# Fitting a minibinder to a Macrococcus DNA alkylation repair protein

How does a small helical protein grip a surface where aromatic rings lie among charged side chains? The rings invite nonpolar cover, yet covering a charge costs energy unless a partner replaces the displaced water. That is the problem an 80-residue minibinder faces on this DNA alkylation repair protein from Macrococcus.

Target sequence: MILNLKTIKDTYQPHLNEVEAEAMSRYMRYQFPFLGIRKKDLAPINKLLFKTYTLPEGEGLKCLAQALFLEEEREYHYMAIRILERQKDTLYACDLYFLESLLLQHSWWDSIDDISPNIAGHIIKNRGEDELHRMWSWVKSDNFWLQRAGLLHQLKFKEQMNESLLIAMIDELKHEKEFFIRKAIGWILREYSKTNPDFVIRFVSNHQLSPLSEREAMKWMKTKRRESDDR

Starting binder: MRFSRDFESPEEQRRFYEELYEEYADKIDELIEERPEIGEYYGGSRGLMNYLRDFYYYLENRRYEELDRAFEEFERDFLR

This is the structural model for those sequences.
Amino acid sequence: MILNLKTIKDTYQPHLNEVEAEAMSRYMRYQFPFLGIRKKDLAPINKLLFKTYTLPEGEGLKCLAQALFLEEEREYHYMAIRILERQKDTLYACDLYFLESLLLQHSWWDSIDDISPNIAGHIIKNRGEDELHRMWSWVKSDNFWLQRAGLLHQLKFKEQMNESLLIAMIDELKHEKEFFIRKAIGWILREYSKTNPDFVIRFVSNHQLSPLSEREAMKWMKTKRRESDDR
Amino acid sequence: MRFSRDFESPEEQRRFYEELYEEYADKIDELIEERPEIGEYYGGSRGLMNYLRDFYYYLENRRYEELDRAFEEFERDFLR
Repeated sequence: MILNLKTIKDTYQPHLNEVEAEAMSRYMRYQFPFLGIRKKDLAPINKLLFKTYTLPEGEGLKCLAQALFLEEEREYHYMAIRILERQKDTLYACDLYFLESLLLQHSWWDSIDDISPNIAGHIIKNRGEDELHRMWSWVKSDNFWLQRAGLLHQLKFKEQMNESLLIAMIDELKHEKEFFIRKAIGWILREYSKTNPDFVIRFVSNHQLSPLSEREAMKWMKTKRRESDDR
Repeated sequence: MRFSRDFESPEEQRRFYEELYEEYADKIDELIEERPEIGEYYGGSRGLMNYLRDFYYYLENRRYEELDRAFEEFERDFLR
């Protein structure tokens, strides 16, 4: 049987928890309501659904993901992201338009930081380096969630990082005052320092980053140096 | 309690809260990376980023009383 919205909602409804829902909503600063199903409980529920049902394909997959994003409660949005990530090998560069639409719905750091590095980055890395103009359109937009998503698509690339692109995107964004942009710059540099610390050291030395971005960028390397010195 | 001491100048007060901010920011980053189970109660460890954003906002706007309360809430919920 092919998984649909009704089945997902029927499966989630018995697990509603009003106390958790309020706590989770407050913790996310009331950006959206929750059903109250914590990640540790939601993950096994979704795993069983994926064992029991077949995911729709092609347009059916995107229709289900969109239907889930139209629901109010955040757990449905998380499920939309999970089904897209599970089927990410079937996504093409043209599907970046669909991902862009999701990034703009109920936007908060949790959905951005999941869709961008795990799905958009996968598409770019494996199918669509020619589609970097889409990532650039995000970085150059007036929407800081799209800016963050464009920057972070390489977050998990490690040795496959396009360093020239990283430099250029950070140079575009480094003067932004938005916390979520300054933090993202620091985060991707910190993550990349685990792969190429010398690049990050030179980058921070040669670029004027906000104090927040610079401190975050250097944090992992400073921790590793302190551990080495204490031995 | 370190939140109720007198300061000789606005500049001294800013430096004190900047140092506290850095201390709490480090702790949040550690919790996000190393101990995701600590944050799972309130929708996951990444929700701790909202505390970091609040700390940063209050510090940048010199809202030190609100910053103190935010630090205290964080300590109660995640460090005790």

Every structure and outcome here is a model's prediction, and experiments might show something different. Each variant is made from, and compared with, the best design so far, called the incumbent. Changes always refer to the binder.

## 1. E73Y

E73, on helix 4, forms a salt bridge with the target's R26. Is E73Y deleterious to binding? Yes, severely so in the prediction, which yields no reliable bound arrangement. Losing the charge may contribute, though this one contact hardly explains so large an effect.

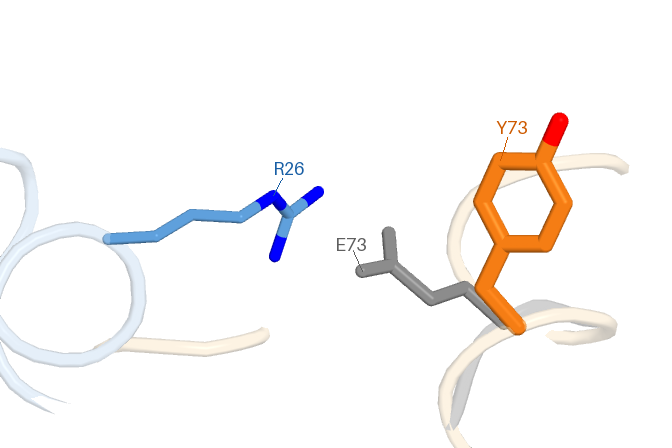
E73Y is overlaid on the incumbent's pose near target R26, with the old side chain gray, the new one orange and the target blue. Each close-up shows one of several predicted models, with close polar atoms joined by dashes; the text follows the consensus of the predictions, so the two can differ.

## 2. D26N+R46W+M49R

D26 pairs with the target's R215 and K219, R46 lies against its W109 and W187, and M49 against its W109, F179 and F180. Is D26N+R46W+M49R affinity-enhancing, affinity-reducing or neutral? Strongly affinity-reducing, as modelled, and the binder cannot be placed with confidence. Broken salt bridges or a charge among aromatic rings could be responsible, but the changes cannot be separated.

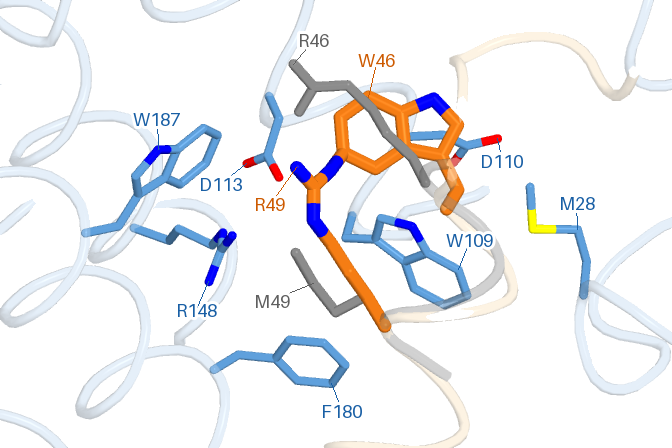
R46W and M49R are shown with target residues including W109, D113, F180 and W187.

## 3. R46S+Y56L+E73S

Y56 touches the target's F179 and L212 and hydrogen-bonds to its R182; R46 meets target W109 and W187, and E73 target R26. Is complex formation favoured or disfavoured by R46S+Y56L+E73S? Heavily disfavoured, the model predicts, with no convincing complex. All three side chains shrink, plausibly giving up both contact area and polar partners.

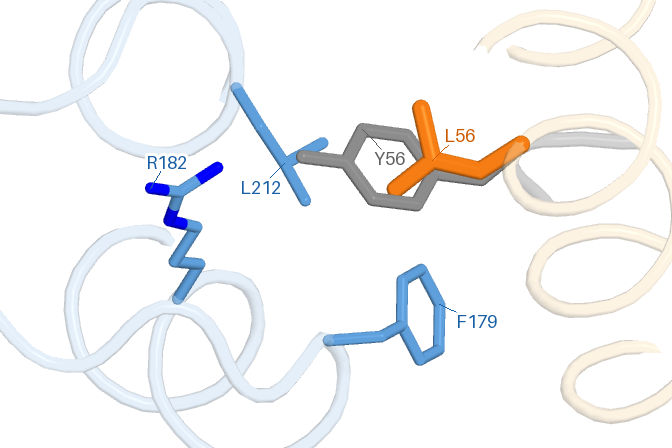
Y56L is overlaid on the incumbent's pose beside target F179, R182 and L212.

## 4. Y41K

Y41, on helix 2, rests against the target's E20 and R38. What does Y41K do to affinity? It lowers predicted affinity sharply, leaving the docking uncertain. Lysine could in principle pair with E20, but it may be repelled by R38, and it lacks tyrosine's broad face.

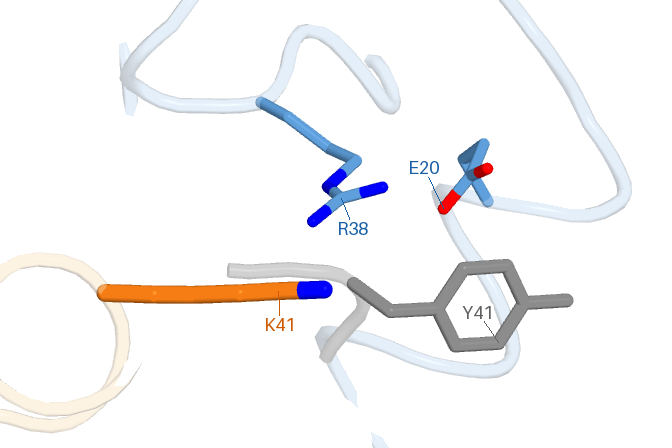
Y41K is overlaid on the incumbent's pose beside target E20 and R38.

## 5. E40D+D54N+Y56E

E40 grazes the target's R38, K39 and K40, D54 pairs with its R29, and Y56 contacts its F179, R182 and L212. Is E40D+D54N+Y56E deleterious? Yes, the computed loss is large, and no dependable structure emerges. Likely costs include neutralising the partner of R29 and putting a carboxylate against nonpolar F179 and L212.

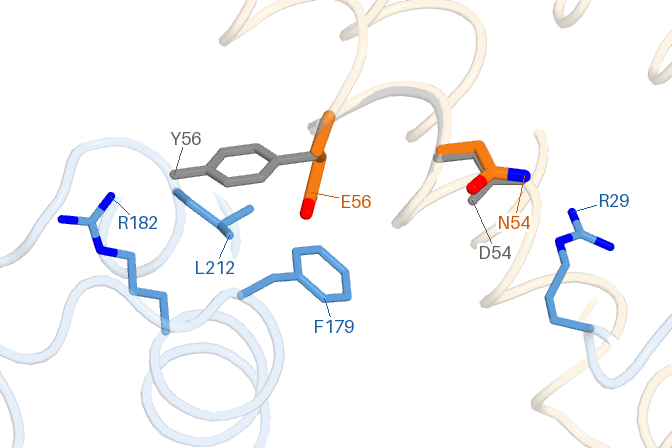
Y56E and D54N are overlaid on the incumbent's pose with target R29, F179, R182 and L212.

## 6. D26Q+Y41H+D54Q

D26 bridges to target R215 and K219, D54 to target R29, and Y41 leans on target E20 and R38. How would you categorise D26Q+Y41H+D54Q? As greatly affinity-reducing in the model, which settles on no trustworthy placement. Glutamine can hydrogen-bond but cannot form a salt bridge, a plausible cost alongside histidine's smaller ring.

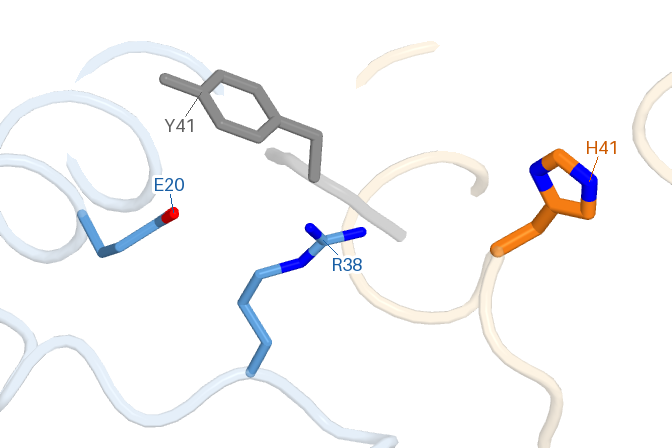
Y41H is overlaid on the incumbent's pose near target E20 and R38.

## 7. D29W

D29, on helix 1, forms a salt bridge with the target's K219 but also sits near its negatively charged E216. Does D29W favour or disfavour complex formation? It is predicted to favour it, and this variant becomes the incumbent.

W29 lies against target R190, K219 and T223. Elsewhere, binder E33 gains a salt bridge to target R190, and binder G44 a backbone hydrogen bond to target Y27. The broader contact and relief from repulsion probably outweigh the lost charge pair.

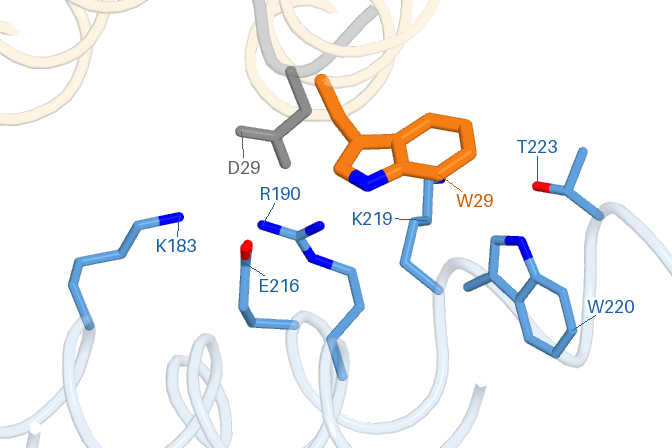
D29W is shown with target residues including R190, E216, K219 and T223.

## 8. E33Y

E33, on helix 1, now pairs with the target's R190. What does E33Y do to affinity? Computed affinity falls steeply, with no credible binding geometry. In this tryptophan-bearing design, the salt bridge may steady helix 1 in a way that a neutral ring cannot.

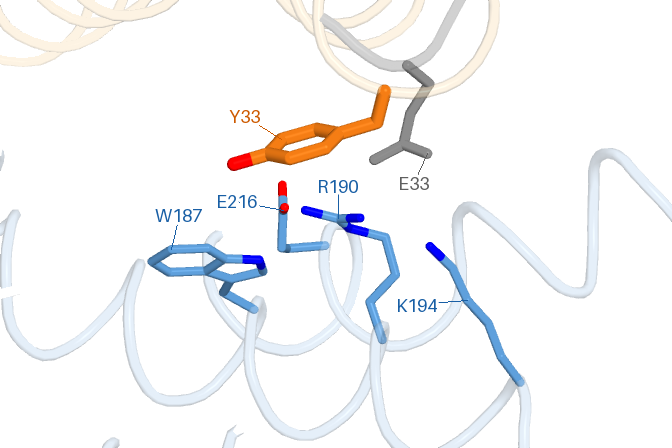
E33Y is overlaid on the incumbent's pose with target W187, R190, K194 and E216.

## 9. E40D

E40, on helix 2, only brushes the target's K39 and K40. Is E40D deleterious on its own? No, it is predicted to be about neutral, and the incumbent stays. D40 gains a salt bridge to target R38, while binder Y42 loses contact with target A23 and binder E73 its bridge to target R26. Gains and losses may simply cancel.

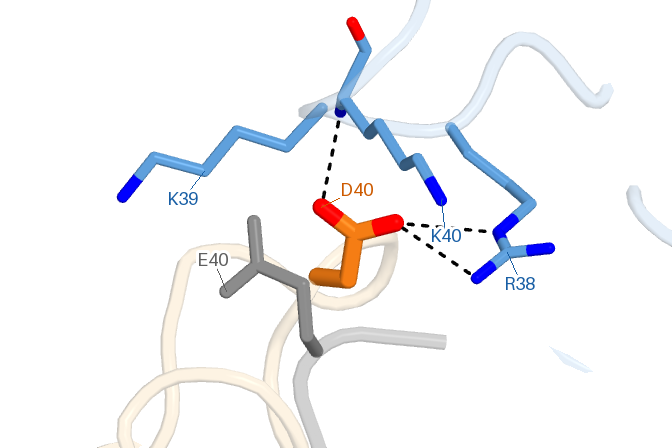
E40D is shown beside target R38, K39 and K40.

## 10. W29D+M49F+L52E

W29 covers the target's R190, K219 and T223. On helix 3, M49 touches target W109, F179 and F180, and L52 target F179 and K183. Is W29D+M49F+L52E affinity-enhancing, affinity-reducing or neutral? Affinity-enhancing, by prediction, so all three changes carry forward, undoing D29W.

E52 keeps both of leucine's contacts and adds a salt bridge to target K183, which F49 now touches too. D29 again pairs with target K219, and both acids lie near target E216. Binder Y21 gains contact with target L212, while binder E33 and E73 lose their salt bridges. Pairing K183 is an attractive explanation, since glutamate offers a short carbon stretch as well as a charge, but no variant isolates it.

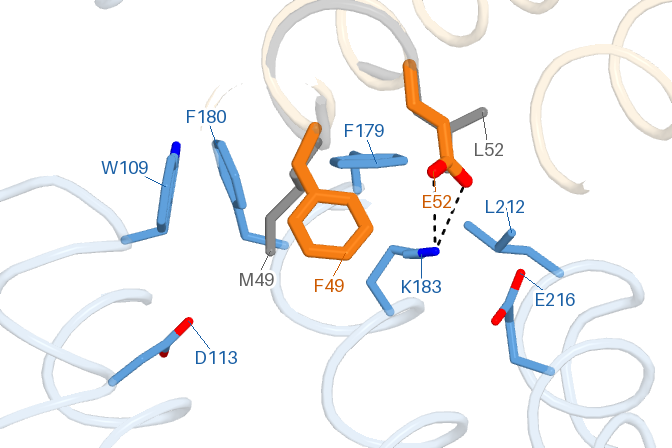
L52E and M49F are shown with target residues including F179, K183 and E216.

## 11. S45A+R53A+D77E

S45 skims the target's Y27, R53 lies against its F179 and F180, and D77 has no consistent target contact. Is complex formation favoured or disfavoured by S45A+R53A+D77E? Favoured, the model says, and this becomes the incumbent.

A53 still touches both phenylalanines, A45 remains marginal, and E77 finds no steady partner. Binder E22 loses a backbone hydrogen bond to target R215, and binder R46 its contact with target W187. The contacts do not explain the gain. Perhaps the alanines stabilise helix 3, or the rings prefer an uncharged neighbour.

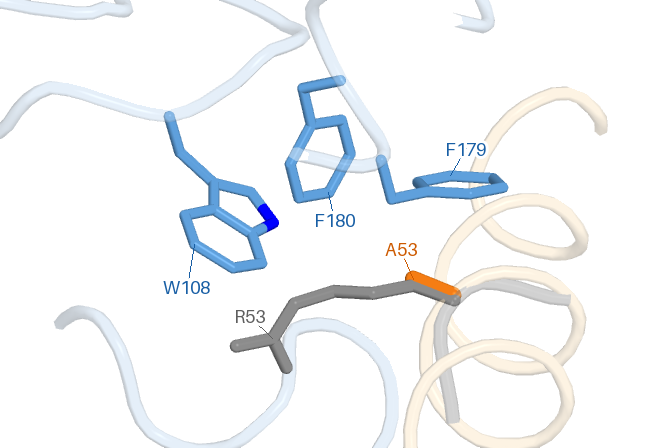
R53A is shown beside target W108, F179 and F180.

## 12. N50L

N50, on helix 3, hydrogen-bonds to the target's Y27 backbone, W108 and W109, and nestles against its R29 and W109. What does N50L do to affinity? It lowers modelled affinity drastically, and no reliable complex results. Leucine is similar in size, but its side chain makes no hydrogen bonds, which suggests that this aromatic niche needs a polar occupant.

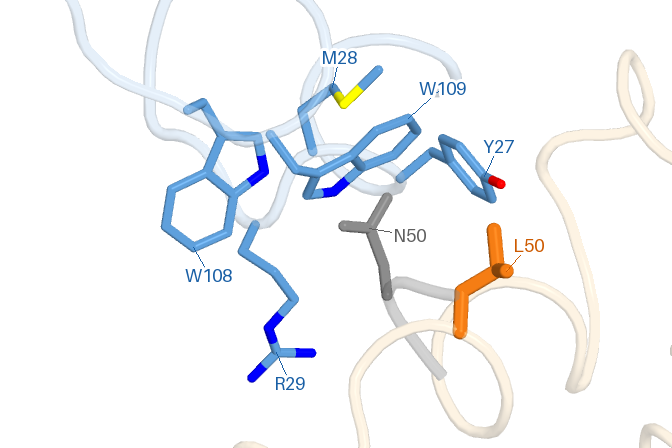
N50L is shown among target Y27, M28, R29, W108 and W109.

## 13. A25S+E40D+N50L

A25 has no steady target contact, E40 now touches target K40, and N50 bonds to target Y27, W108 and W109. Is A25S+E40D+N50L deleterious? Yes, very, according to the prediction, which leaves the binder's position unresolved. N50L alone is enough for such a loss, and its companions apparently offer no rescue.

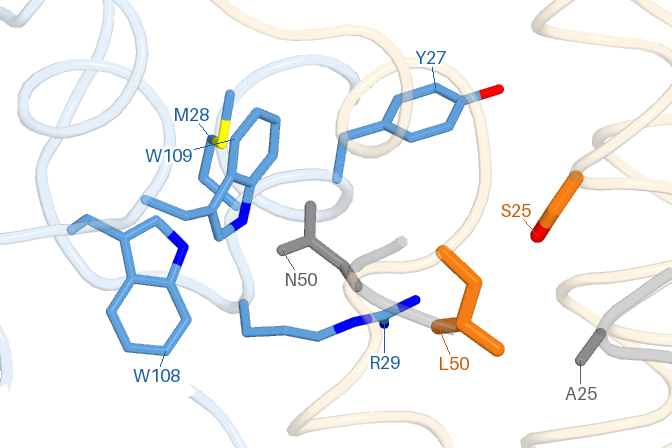
N50L and A25S are shown with target residues including Y27, W108 and W109.

## 14. E40D+N50M+Y56V

E40 meets target K40, N50 holds its hydrogen-bond network, and Y56 contacts target F179, R182 and L212. In which category does E40D+N50M+Y56V belong? Affinity-reducing, by a wide computed margin, with no secure docking. Methionine cannot reproduce the amide's bonds, and valine lacks tyrosine's reach and hydroxyl; either could account for the loss.

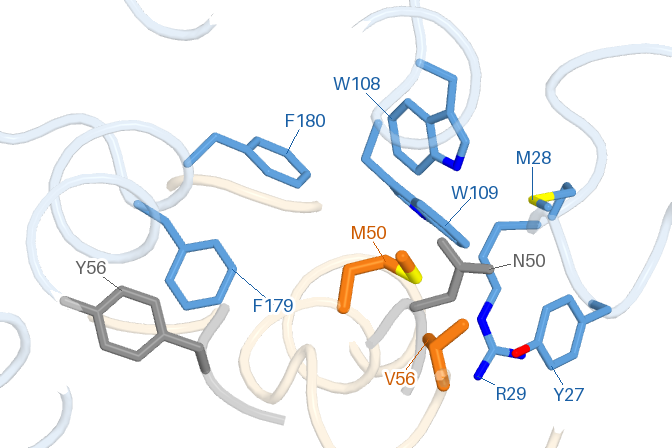
N50M and Y56V are shown with target residues including Y27, W108, W109 and F179.

## 15. A53L+D54G+Y56E

A53 sits against target F179 and F180, D54 pairs with target R29, and Y56 spans target F179, R182 and L212. Does A53L+D54G+Y56E favour or disfavour the complex? It is predicted to disfavour it strongly, and no convincing arrangement appears. A salt bridge and an aromatic ring go together, and glycine may also loosen helix 3.

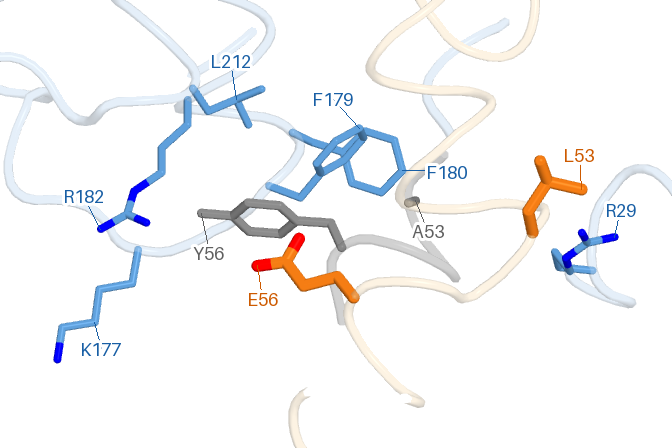
Y56E and A53L are overlaid on the incumbent's pose with target residues including F179, F180, R182 and L212.

## 16. Y42I

Y42, on helix 2, rests against the target's Y27. What does Y42I do to affinity? Expected affinity drops a long way, and the bound geometry becomes uncertain. Branched isoleucine is presumably a poor substitute for a flat ring against another ring, however hydrophobic it is.

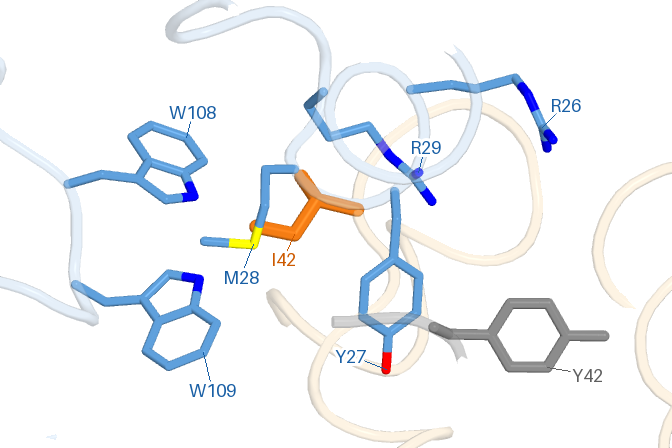
Y42I is overlaid on the incumbent's pose with target residues including R26, Y27 and M28.

## 17. N50L+Y51V+A53Q

N50 bonds to target Y27, W108 and W109, Y51 touches target Y27 and R29, and A53 target F179 and F180. Is N50L+Y51V+A53Q deleterious? Yes, in the model, though less so than N50L alone.

L50 fits against target R29, W108, W109 and F180, with a backbone hydrogen bond to R29. V51 only grazes R29, while Q53 keeps alanine's contacts. Binder F49 shifts from target K183 to W109 and F180, and binder E22 loses its salt bridge to target R215. The new packing seems to repay only part of what the amide provides.

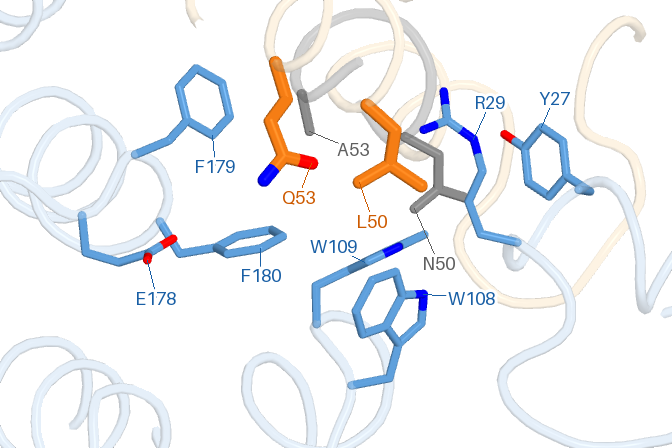
N50L and A53Q are shown with target residues including R29, W108, W109, F179 and F180.

## 18. E22K+L48F+D54M

E22 and D54 form salt bridges with the target's R215 and R29 respectively, and L48 makes a backbone hydrogen bond to its Y27. Does E22K+L48F+D54M enhance affinity, reduce it or leave it alone? It reduces predicted affinity greatly. K22 puts a positive charge beside R215, M54 touches R29 without pairing its charge, and F48 scarcely reaches Y27. Each lost polar interaction could contribute.

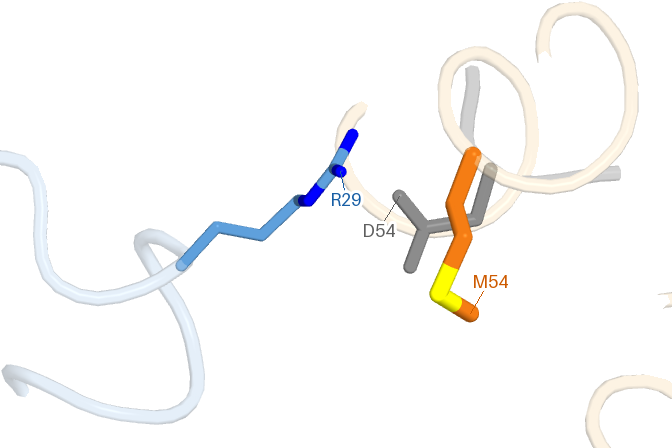
D54M is shown beside target R29.

## What does this target want from a binder?

The best design is variant 11, which differs from the start by S45A+M49F+L52E+R53A+D77E. It is predicted to bind far better than the start, with a confidently modelled interface.

Final binder: MRFSRDFESPEEQRRFYEELYEEYADKIDELIEERPEIGEYYGGARGLFNYEADFYYYLENRRYEELDRAFEEFEREFLR

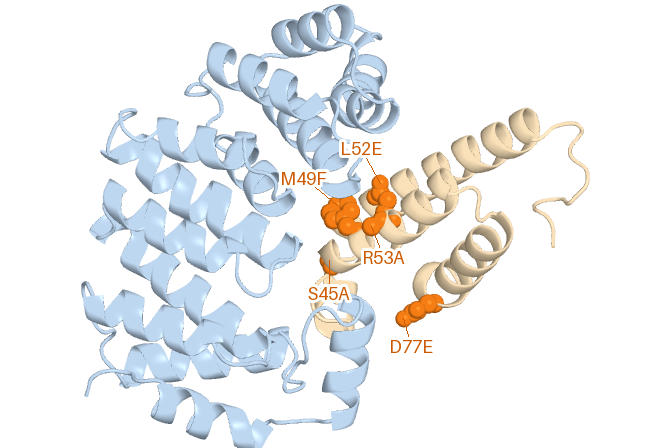
The whole final complex is shown with the target pale blue, the binder pale orange and the side chains that differ from the start as orange spheres.

The predictions favour an interface centred on binder helix 3. Its clearest requirement is N50, an amide bonding to target Y27, W108 and W109. Around it they favour rings: Y42 and Y51 against target Y27, and Y56 against target F179 and L212, with a hydrogen bond to R182. Of these rings, only Y42 is tested alone. F49 and E52 beside target K183, and a small A53 against the target's phenylalanines, are supported as members of their groups.

At the edges, the predictions favour acids facing the target's bases: E22 at R215, D26 at R215 and K219, and D54 at R29, although that evidence also comes from combined changes. Binder position 29 accommodates aspartate or tryptophan, depending on context, and position 40 takes either acid in the one isolated test.

What do they discourage? Hydrophobic replacements for N50, smaller or charged substitutes for the tyrosines at 41, 42, 51 and 56, neutralising or reversing the acids at 22, 26 and 54, and tyrosine in place of a salt-bridged E33 or E73. Before making a position more hydrophobic, ask which polar partner it would leave unsatisfied.